A minibinder for a pyrimidine/purine nucleoside phosphorylase

The target was a pyrimidine/purine nucleoside phosphorylase from Betaproteobacteria, or possibly one domain of it.

Target sequence: MQFNQVTVDKKANIFFDGKCISHTVTLPDQTRKSVGVILPSTLRFDLTTKEVMEVVDGTAFVSVNGGQEQAYLAGQSWEVGAGGYFVIRAEAPIHYVCHFD

The site lay mostly on the target's strands, with some loops contributing. It mixed aromatic residues such as F15, F16, F45 and F100 with charged and polar ones such as D9, K11, D17, R32, D46, T48, T49 and E51. The binder was a helical protein of 72 residues.

Starting design: GALSRAERRERRIRRVAAVLLNNGHEDYSAAEIAELVRRNHGRHGIAEDEKDELAERVAREFERQRRERRAQ

Backbone model:
Amino acid sequence: MQFNQVTVDKKANIFFDGKCISHTVTLPDQTRKSVGVILPSTLRFDLTTKEVMEVVDGTAFVSVNGGQEQAYLAGQSWEVGAGGYFVIRAEAPIHYVCHFD
Amino acid sequence: GALSRAERRERRIRRVAAVLLNNGHEDYSAAEIAELVRRNHGRHGIAEDEKDELAERVAREFERQRRERRAQ
Repeated sequence: MQFNQVTVDKKANIFFDGKCISHTVTLPDQTRKSVGVILPSTLRFDLTTKEVMEVVDGTAFVSVNGGQEQAYLAGQSWEVGAGGYFVIRAEAPIHYVCHFD
Repeated sequence: GALSRAERRERRIRRVAAVLLNNGHEDYSAAEIAELVRRNHGRHGIAEDEKDELAERVAREFERQRRERRAQ
């Protein structure tokens, strides 16, 4: 499970005092994604455009737009529409990819 | 009637600034916010040909919103 031949932005994206850290990567087809980690915490992410969050490793407990909290494991994902939000609860580190296009 | 083009742009600027504040960039400088918006403009629905202008506007609005939140 890896991206190959990507450009990685050297400067990390740091959210919530380091509870979430990611790097933006640019794929050969010029699409962009972020690859990151969420440390144990409960965080709310507000979105401007639609995004899909994919779990690479760990368990994410997620409520989308105030809905019921659901568990997501490696290989599973959730979508949030433009202008929406999600709340994610991590009990151990979560490794993720964010798809934002 | 419906929002004008200028009103839609103003709403976008306010929303992007709020998203950045809410998502943990509160301690970023205005210069850092502008750079982040330029780099990630598509993620915020900002077109390539508007990115420089809107990055600066978002940075100013970000500072305004941050000051307002800290005063409460």

In the binder's first helix, V19 and N22 rested against target D46, and N22 also hydrogen-bonded to it. Binder N23 lay against target F45 and hydrogen-bonded to the backbone of D46. From the second helix, R39 made a backbone hydrogen bond with target R32. In the binder's loops, H25 leaned on target F15, H44 hydrogen-bonded to target T48, and R43 engaged target T49, E51 and F100.

Every structure and effect on binding described here was computed, so each is presumably a reasonable guess, but none was measured. Each mutant was made from the best design so far and compared with it.

The first mutant, N23R, was predicted to diminish binding. The binder's asparagine had fitted against target F45 while its amide reached the backbone of D46. With arginine, the binder could not be placed reliably on the target, so no new contacts could be read. A long, charged side chain probably fitted poorly so near the target's backbone.

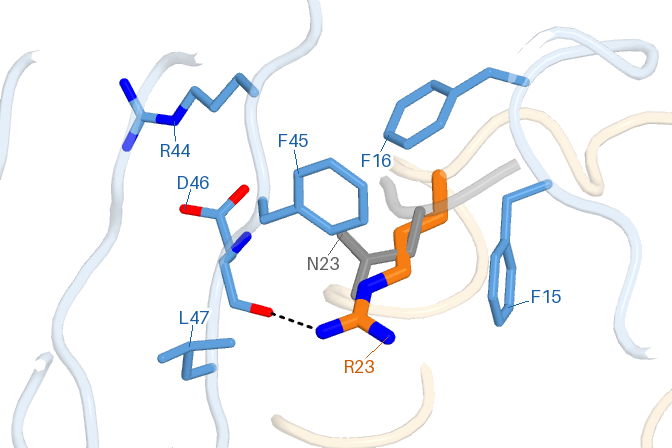
Binder N23R is shown near target F45 and D46, with the old side chain gray, the new one orange and the target's residues blue. Only one of the repeated predictions is pictured each time, with dashes for its possible hydrogen bonds; only those that persist from model to model count as bonds in the text.

Combining V16L, N23R and R39N was also expected to give a weaker binder. Binder V16 had only grazed target T48, whereas N23 and R39 had hydrogen-bonded with target D46 and R32. The mutant's placement was uncertain. N23R may have been enough to explain this, and the other replacements did not rescue it.

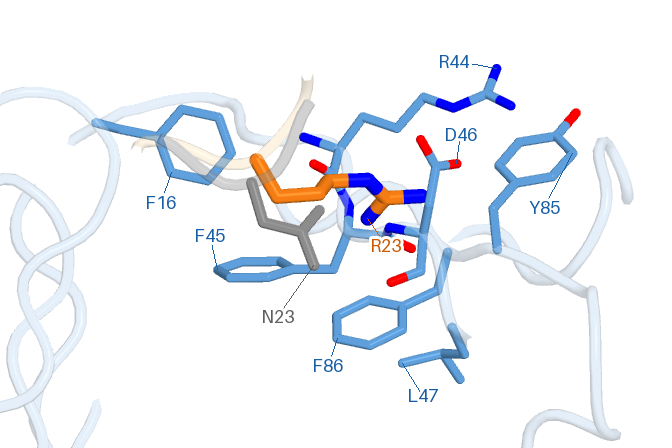
Binder N23R is overlaid on the earlier design's pose, near target R44, F45 and D46.

V16Y with R39H was predicted to diminish binding. A large ring replaced the binder's valine beside target T48, and a shorter side chain replaced the arginine beside target R32. No dependable complex emerged, and the two effects could not be separated.

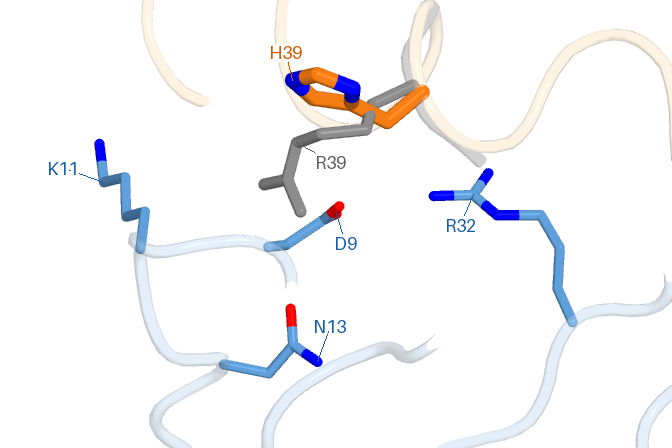
Binder R39H is laid onto the earlier design's pose, with target D9, K11, N13 and R32.

The mutant carrying N23W, G24I and R43Y was expected to be a weaker binder. Binder N23 had met target F45 and D46, and G24 had brushed target F16. Binder R43 had made a backbone hydrogen bond with target T49, paired with the charge of E51 and lain against F100. The mutant had no clear placement, perhaps because of the added bulk, the lost charge or both.

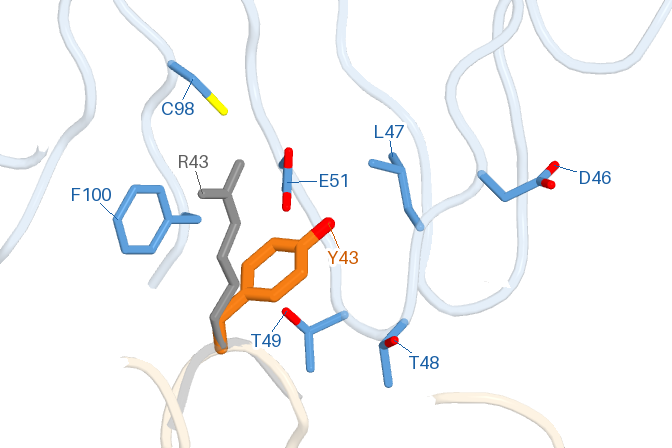
Binder R43Y is superimposed on the earlier design's pose, beside target T49, E51 and F100.

Pairing N23Q with R43Y was predicted to diminish binding as well, and left the binder's position in doubt. Glutamine kept the amide that had reached the backbone of target D46, but set it one carbon farther out. Tyrosine could in principle lie against target F100, but could not replace the salt bridge to E51. Either change might have been responsible.

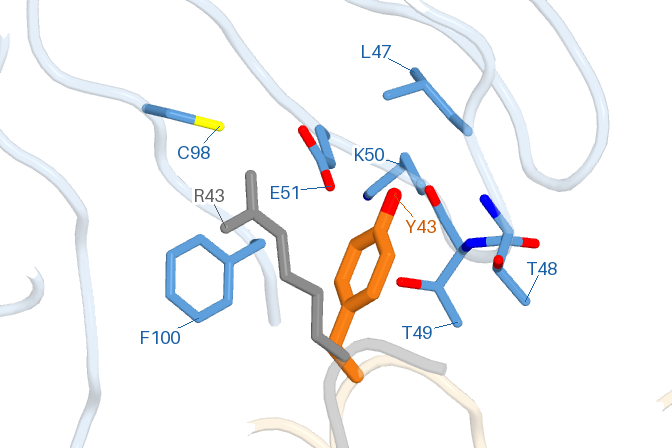
Binder R43Y appears on the earlier design's pose, among target T48, T49, E51 and F100.

With V16H, G24W and R43N, the design was expected to be a weaker binder. Small binder residues that had lightly touched target T48 and F16 became larger, while the arginine serving target E51 and F100 became short and neutral. The modelled complex was too uncertain to show new contacts, and the starting design remained the best design so far.

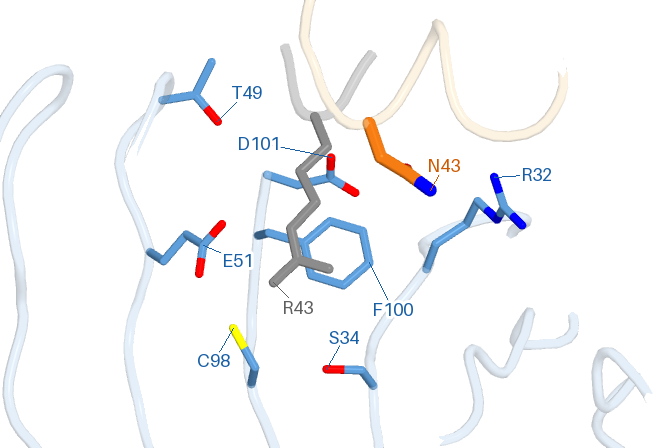
Binder R43N is set on the earlier design's pose, near target S34, T49, E51 and F100.

H25Q, R39K and R60A together were predicted to boost binding. Binder Q25 lay against target F15, as the histidine had. Binder K39 formed a salt bridge with target D9, in place of the arginine's backbone hydrogen bond with R32. Position 60, in the binder's third helix, had no lasting target contact before or after. Elsewhere, binder G24 gained a backbone-to-backbone hydrogen bond with target F16, and binder N40 gained a hydrogen bond to target R32. These gains suggested a better seating of the binder, although no single replacement could take the credit. All three were carried forward.

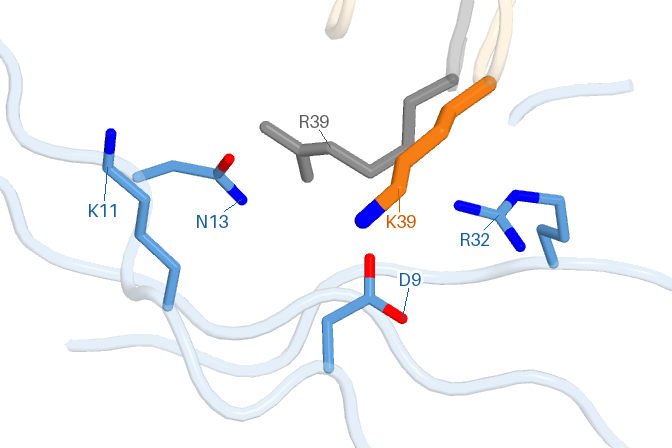
Binder R39K is shown with target D9, K11, N13 and R32.

N22H with G42L was predicted to diminish binding greatly. Binder N22 had hydrogen-bonded to target D46, and G42 had just brushed target T49. The mutant found no reliable placement. Histidine may have missed the hydrogen bond, or leucine may have strained a loop that relied on glycine's flexibility.

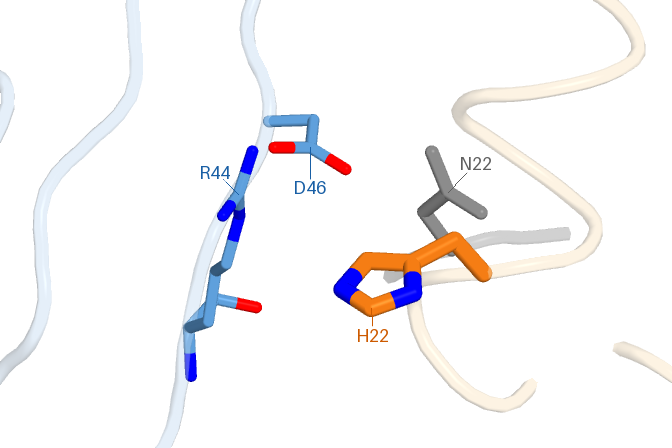
Binder N22H is shown beside target R44 and D46.

The single replacement E63L was expected to make a weaker binder. Neither glutamate nor leucine at this position in the binder's third helix touched the target consistently, so the contacts did not explain the result.

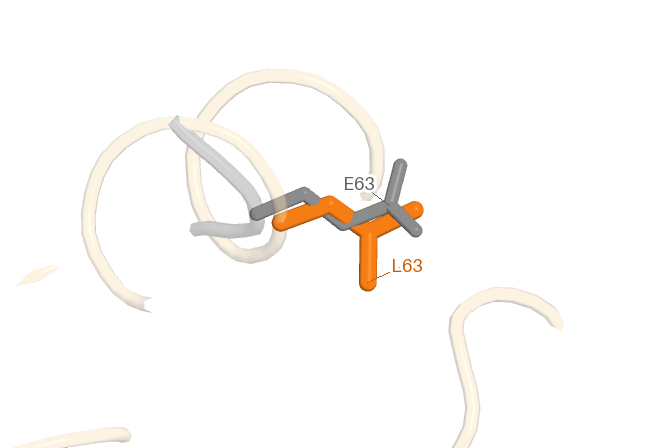
Binder E63L is shown, with no target residue close enough to draw.

The mutant with G24M, Q25L and N40Y was expected to be a much weaker binder. Binder G24 had bonded to the backbone of target F16, Q25 had rested on target F15, and N40 had hydrogen-bonded to target R32. No trustworthy arrangement remained. Glycine allows backbone shapes that other residues resist, so methionine may have distorted its loop, but the loss of either amide could also have mattered.

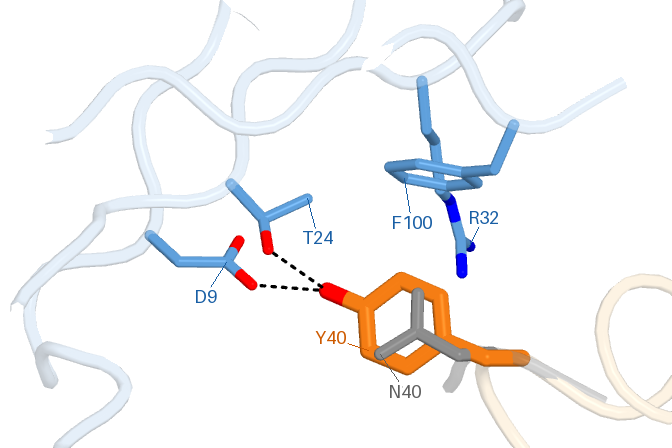
Binder N40Y is shown among target D9, T24, R32 and F100.

D27N was predicted to boost binding. The aspartate in this binder loop had made no persistent target contact, while the asparagine lightly touched target D17. Removing a negative charge near another, with little change in shape, plausibly eased repulsion. The replacement was kept.

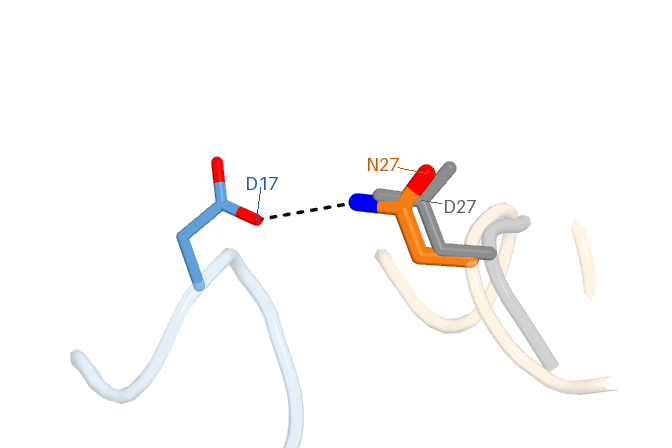
Binder D27N is shown next to target D17.

Together, V16K, N22S and Y28F were predicted to diminish binding sharply, and the binder's placement became unreliable. Binder Y28 had hydrogen-bonded to the backbone of target I14, presumably through the hydroxyl that phenylalanine lacks. Serine may have been too short to keep the bond from binder position 22 to target D46, and lysine put a charge where valine had skimmed target T48. Their separate costs were unknown.

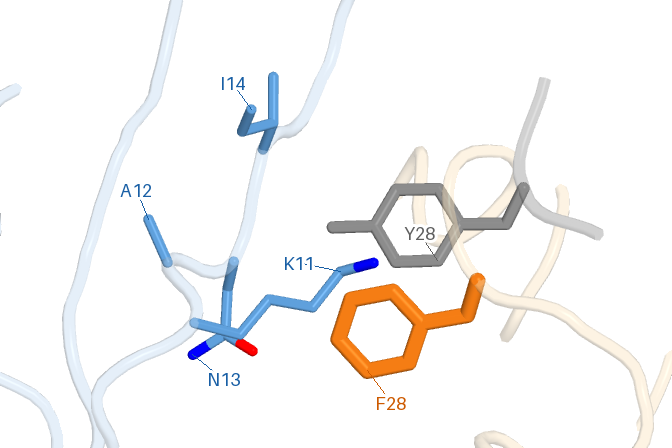
Binder Y28F is shown with target K11, A12, N13 and I14.

A47P was predicted to leave binding essentially unchanged. Neither alanine nor proline in this binder loop kept contact with the target, and the loop apparently tolerated the stiffer residue. The replacement was not carried forward.

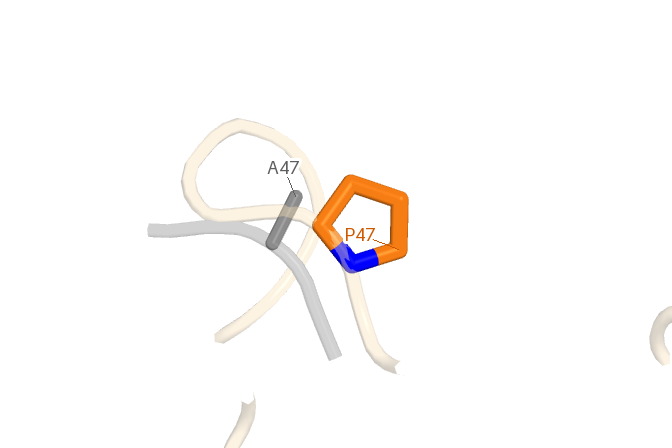
Binder A47P is shown, with no target residue within drawing distance.

N23G combined with H44L was expected to give a far weaker binder. Glycine removed the binder side chain that had met target F45 and D46, and leucine's side chain could not make histidine's hydrogen bond to target T48. The complex could not be modelled with confidence. The result fitted a need for asparagine at binder position 23, without isolating it.

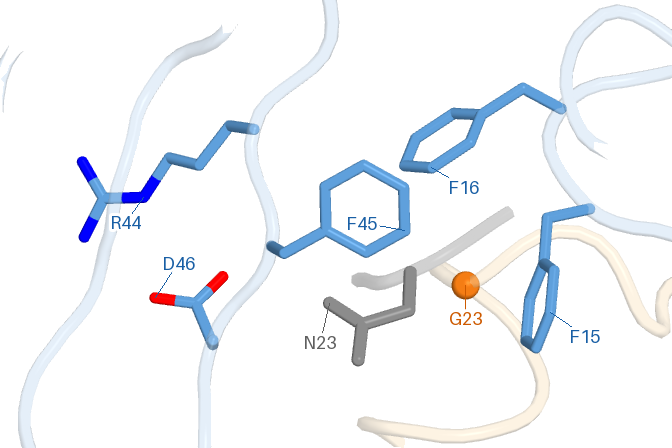
Binder N23G is shown near target F15, F16, F45 and D46.

On its own, V19H was predicted to diminish binding severely. The valine in the binder's first helix had nestled against target D46, whereas the histidine mutant had no well-defined placement. Although histidine can hydrogen-bond to aspartate, this spot seemed to need the fit of a compact side chain.

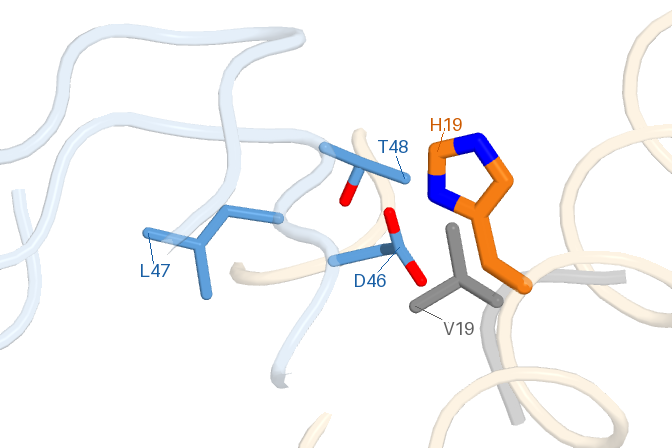
Binder V19H is shown beside target D46, L47 and T48.

The mutant carrying I13V and H41P was expected to be a stronger binder. Neither position, in the binder's first helix and a loop respectively, held a target contact before or after. However, binder N40 now lay against target F100, while binder H44 lost its hydrogen bond to target T48. Proline may have reshaped or stiffened the loop, but its effect could not be separated from that of I13V. Both replacements entered the best design so far.

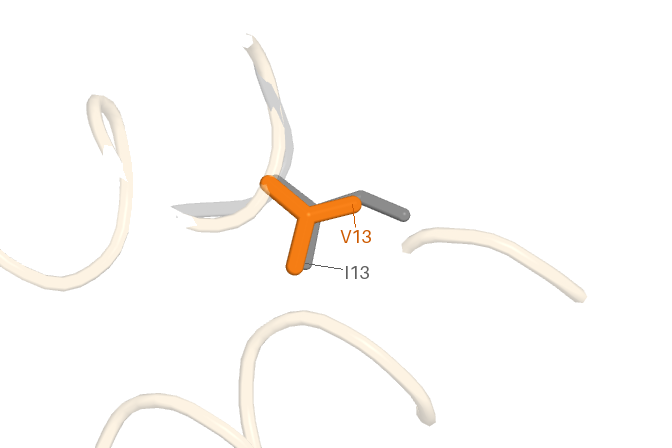
Binder I13V is shown, with no target residue near enough to include.

N22R, N23R and R43K were together predicted to diminish binding greatly. Both binder asparagines that had hydrogen-bonded with target D46 became long and charged, and lysine replaced the arginine serving target T49, E51 and F100. No convincing complex resulted. Offering positive charge to an acidic residue was apparently no substitute for the existing fit.

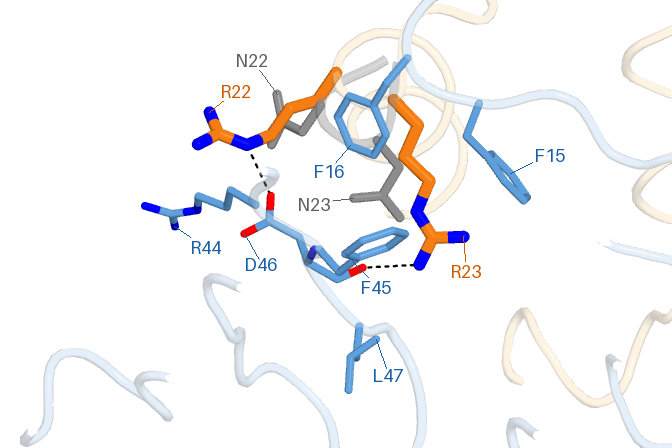
Binder N23R and N22R are shown near target R44, F45 and D46.

Q25F was expected to yield a weaker binder. The binder's phenylalanine rested against target F15, as glutamine had. Elsewhere, binder R43 gained a hydrogen bond to target S34, and binder E32 stopped packing against target K11. The ring may have shifted the binder unfavorably, even though pairing two aromatic residues is often useful.

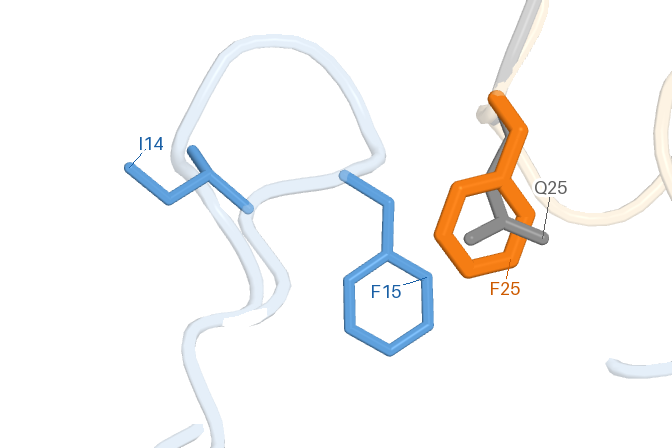
Binder Q25F is shown with target I14 and F15.

The best design overall carried I13V, H25Q, D27N, R39K, H41P and R60A. It was expected to be a far stronger binder than the starting design, and its interface was modelled with confidence.

Final design: GALSRAERRERRVRRVAAVLLNNGQENYSAAEIAELVRKNPGRHGIAEDEKDELAERVAAEFERQRRERRAQ

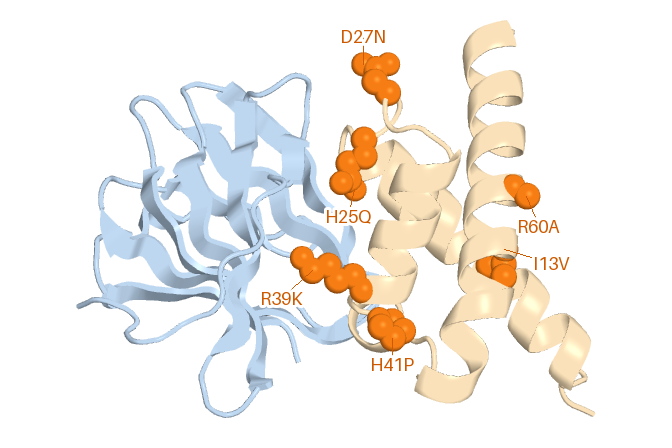
The whole final complex is shown with the target pale blue, the binder pale orange and the side chains that differ from the start as orange spheres.

Against this target, the predictions favored compact side chains on the binder's first helix: V19 against target D46, N22 hydrogen-bonding to it, and N23 meeting its backbone and target F45. In the following loop they favored binder G24 and Y28 for hydrogen bonds to the backbone of target F16 and I14, glutamine over phenylalanine at binder position 25 against target F15, and neutral N27, which in the final complex hydrogen-bonded to target D17. Binder E26 remained close to that same negative charge, but was never varied.

The favored design also matched charges, pairing binder E32 with target K11, binder K39 with target D9, and binder R43 with target E51. Binder K39 and N40 hydrogen-bonded with target R32, while binder N40 and R43 lay against target F100.

The predictions argued most directly against histidine at binder position 19, arginine at 23, phenylalanine at 25, aspartate at 27 and, for no evident reason, leucine at 63. They also discouraged replacing binder N22, G24, Y28, N40 or R43, although those were changed only in combinations. Overall, they favored preserving close hydrogen bonds and complementary charges, and avoiding added bulk at the interface.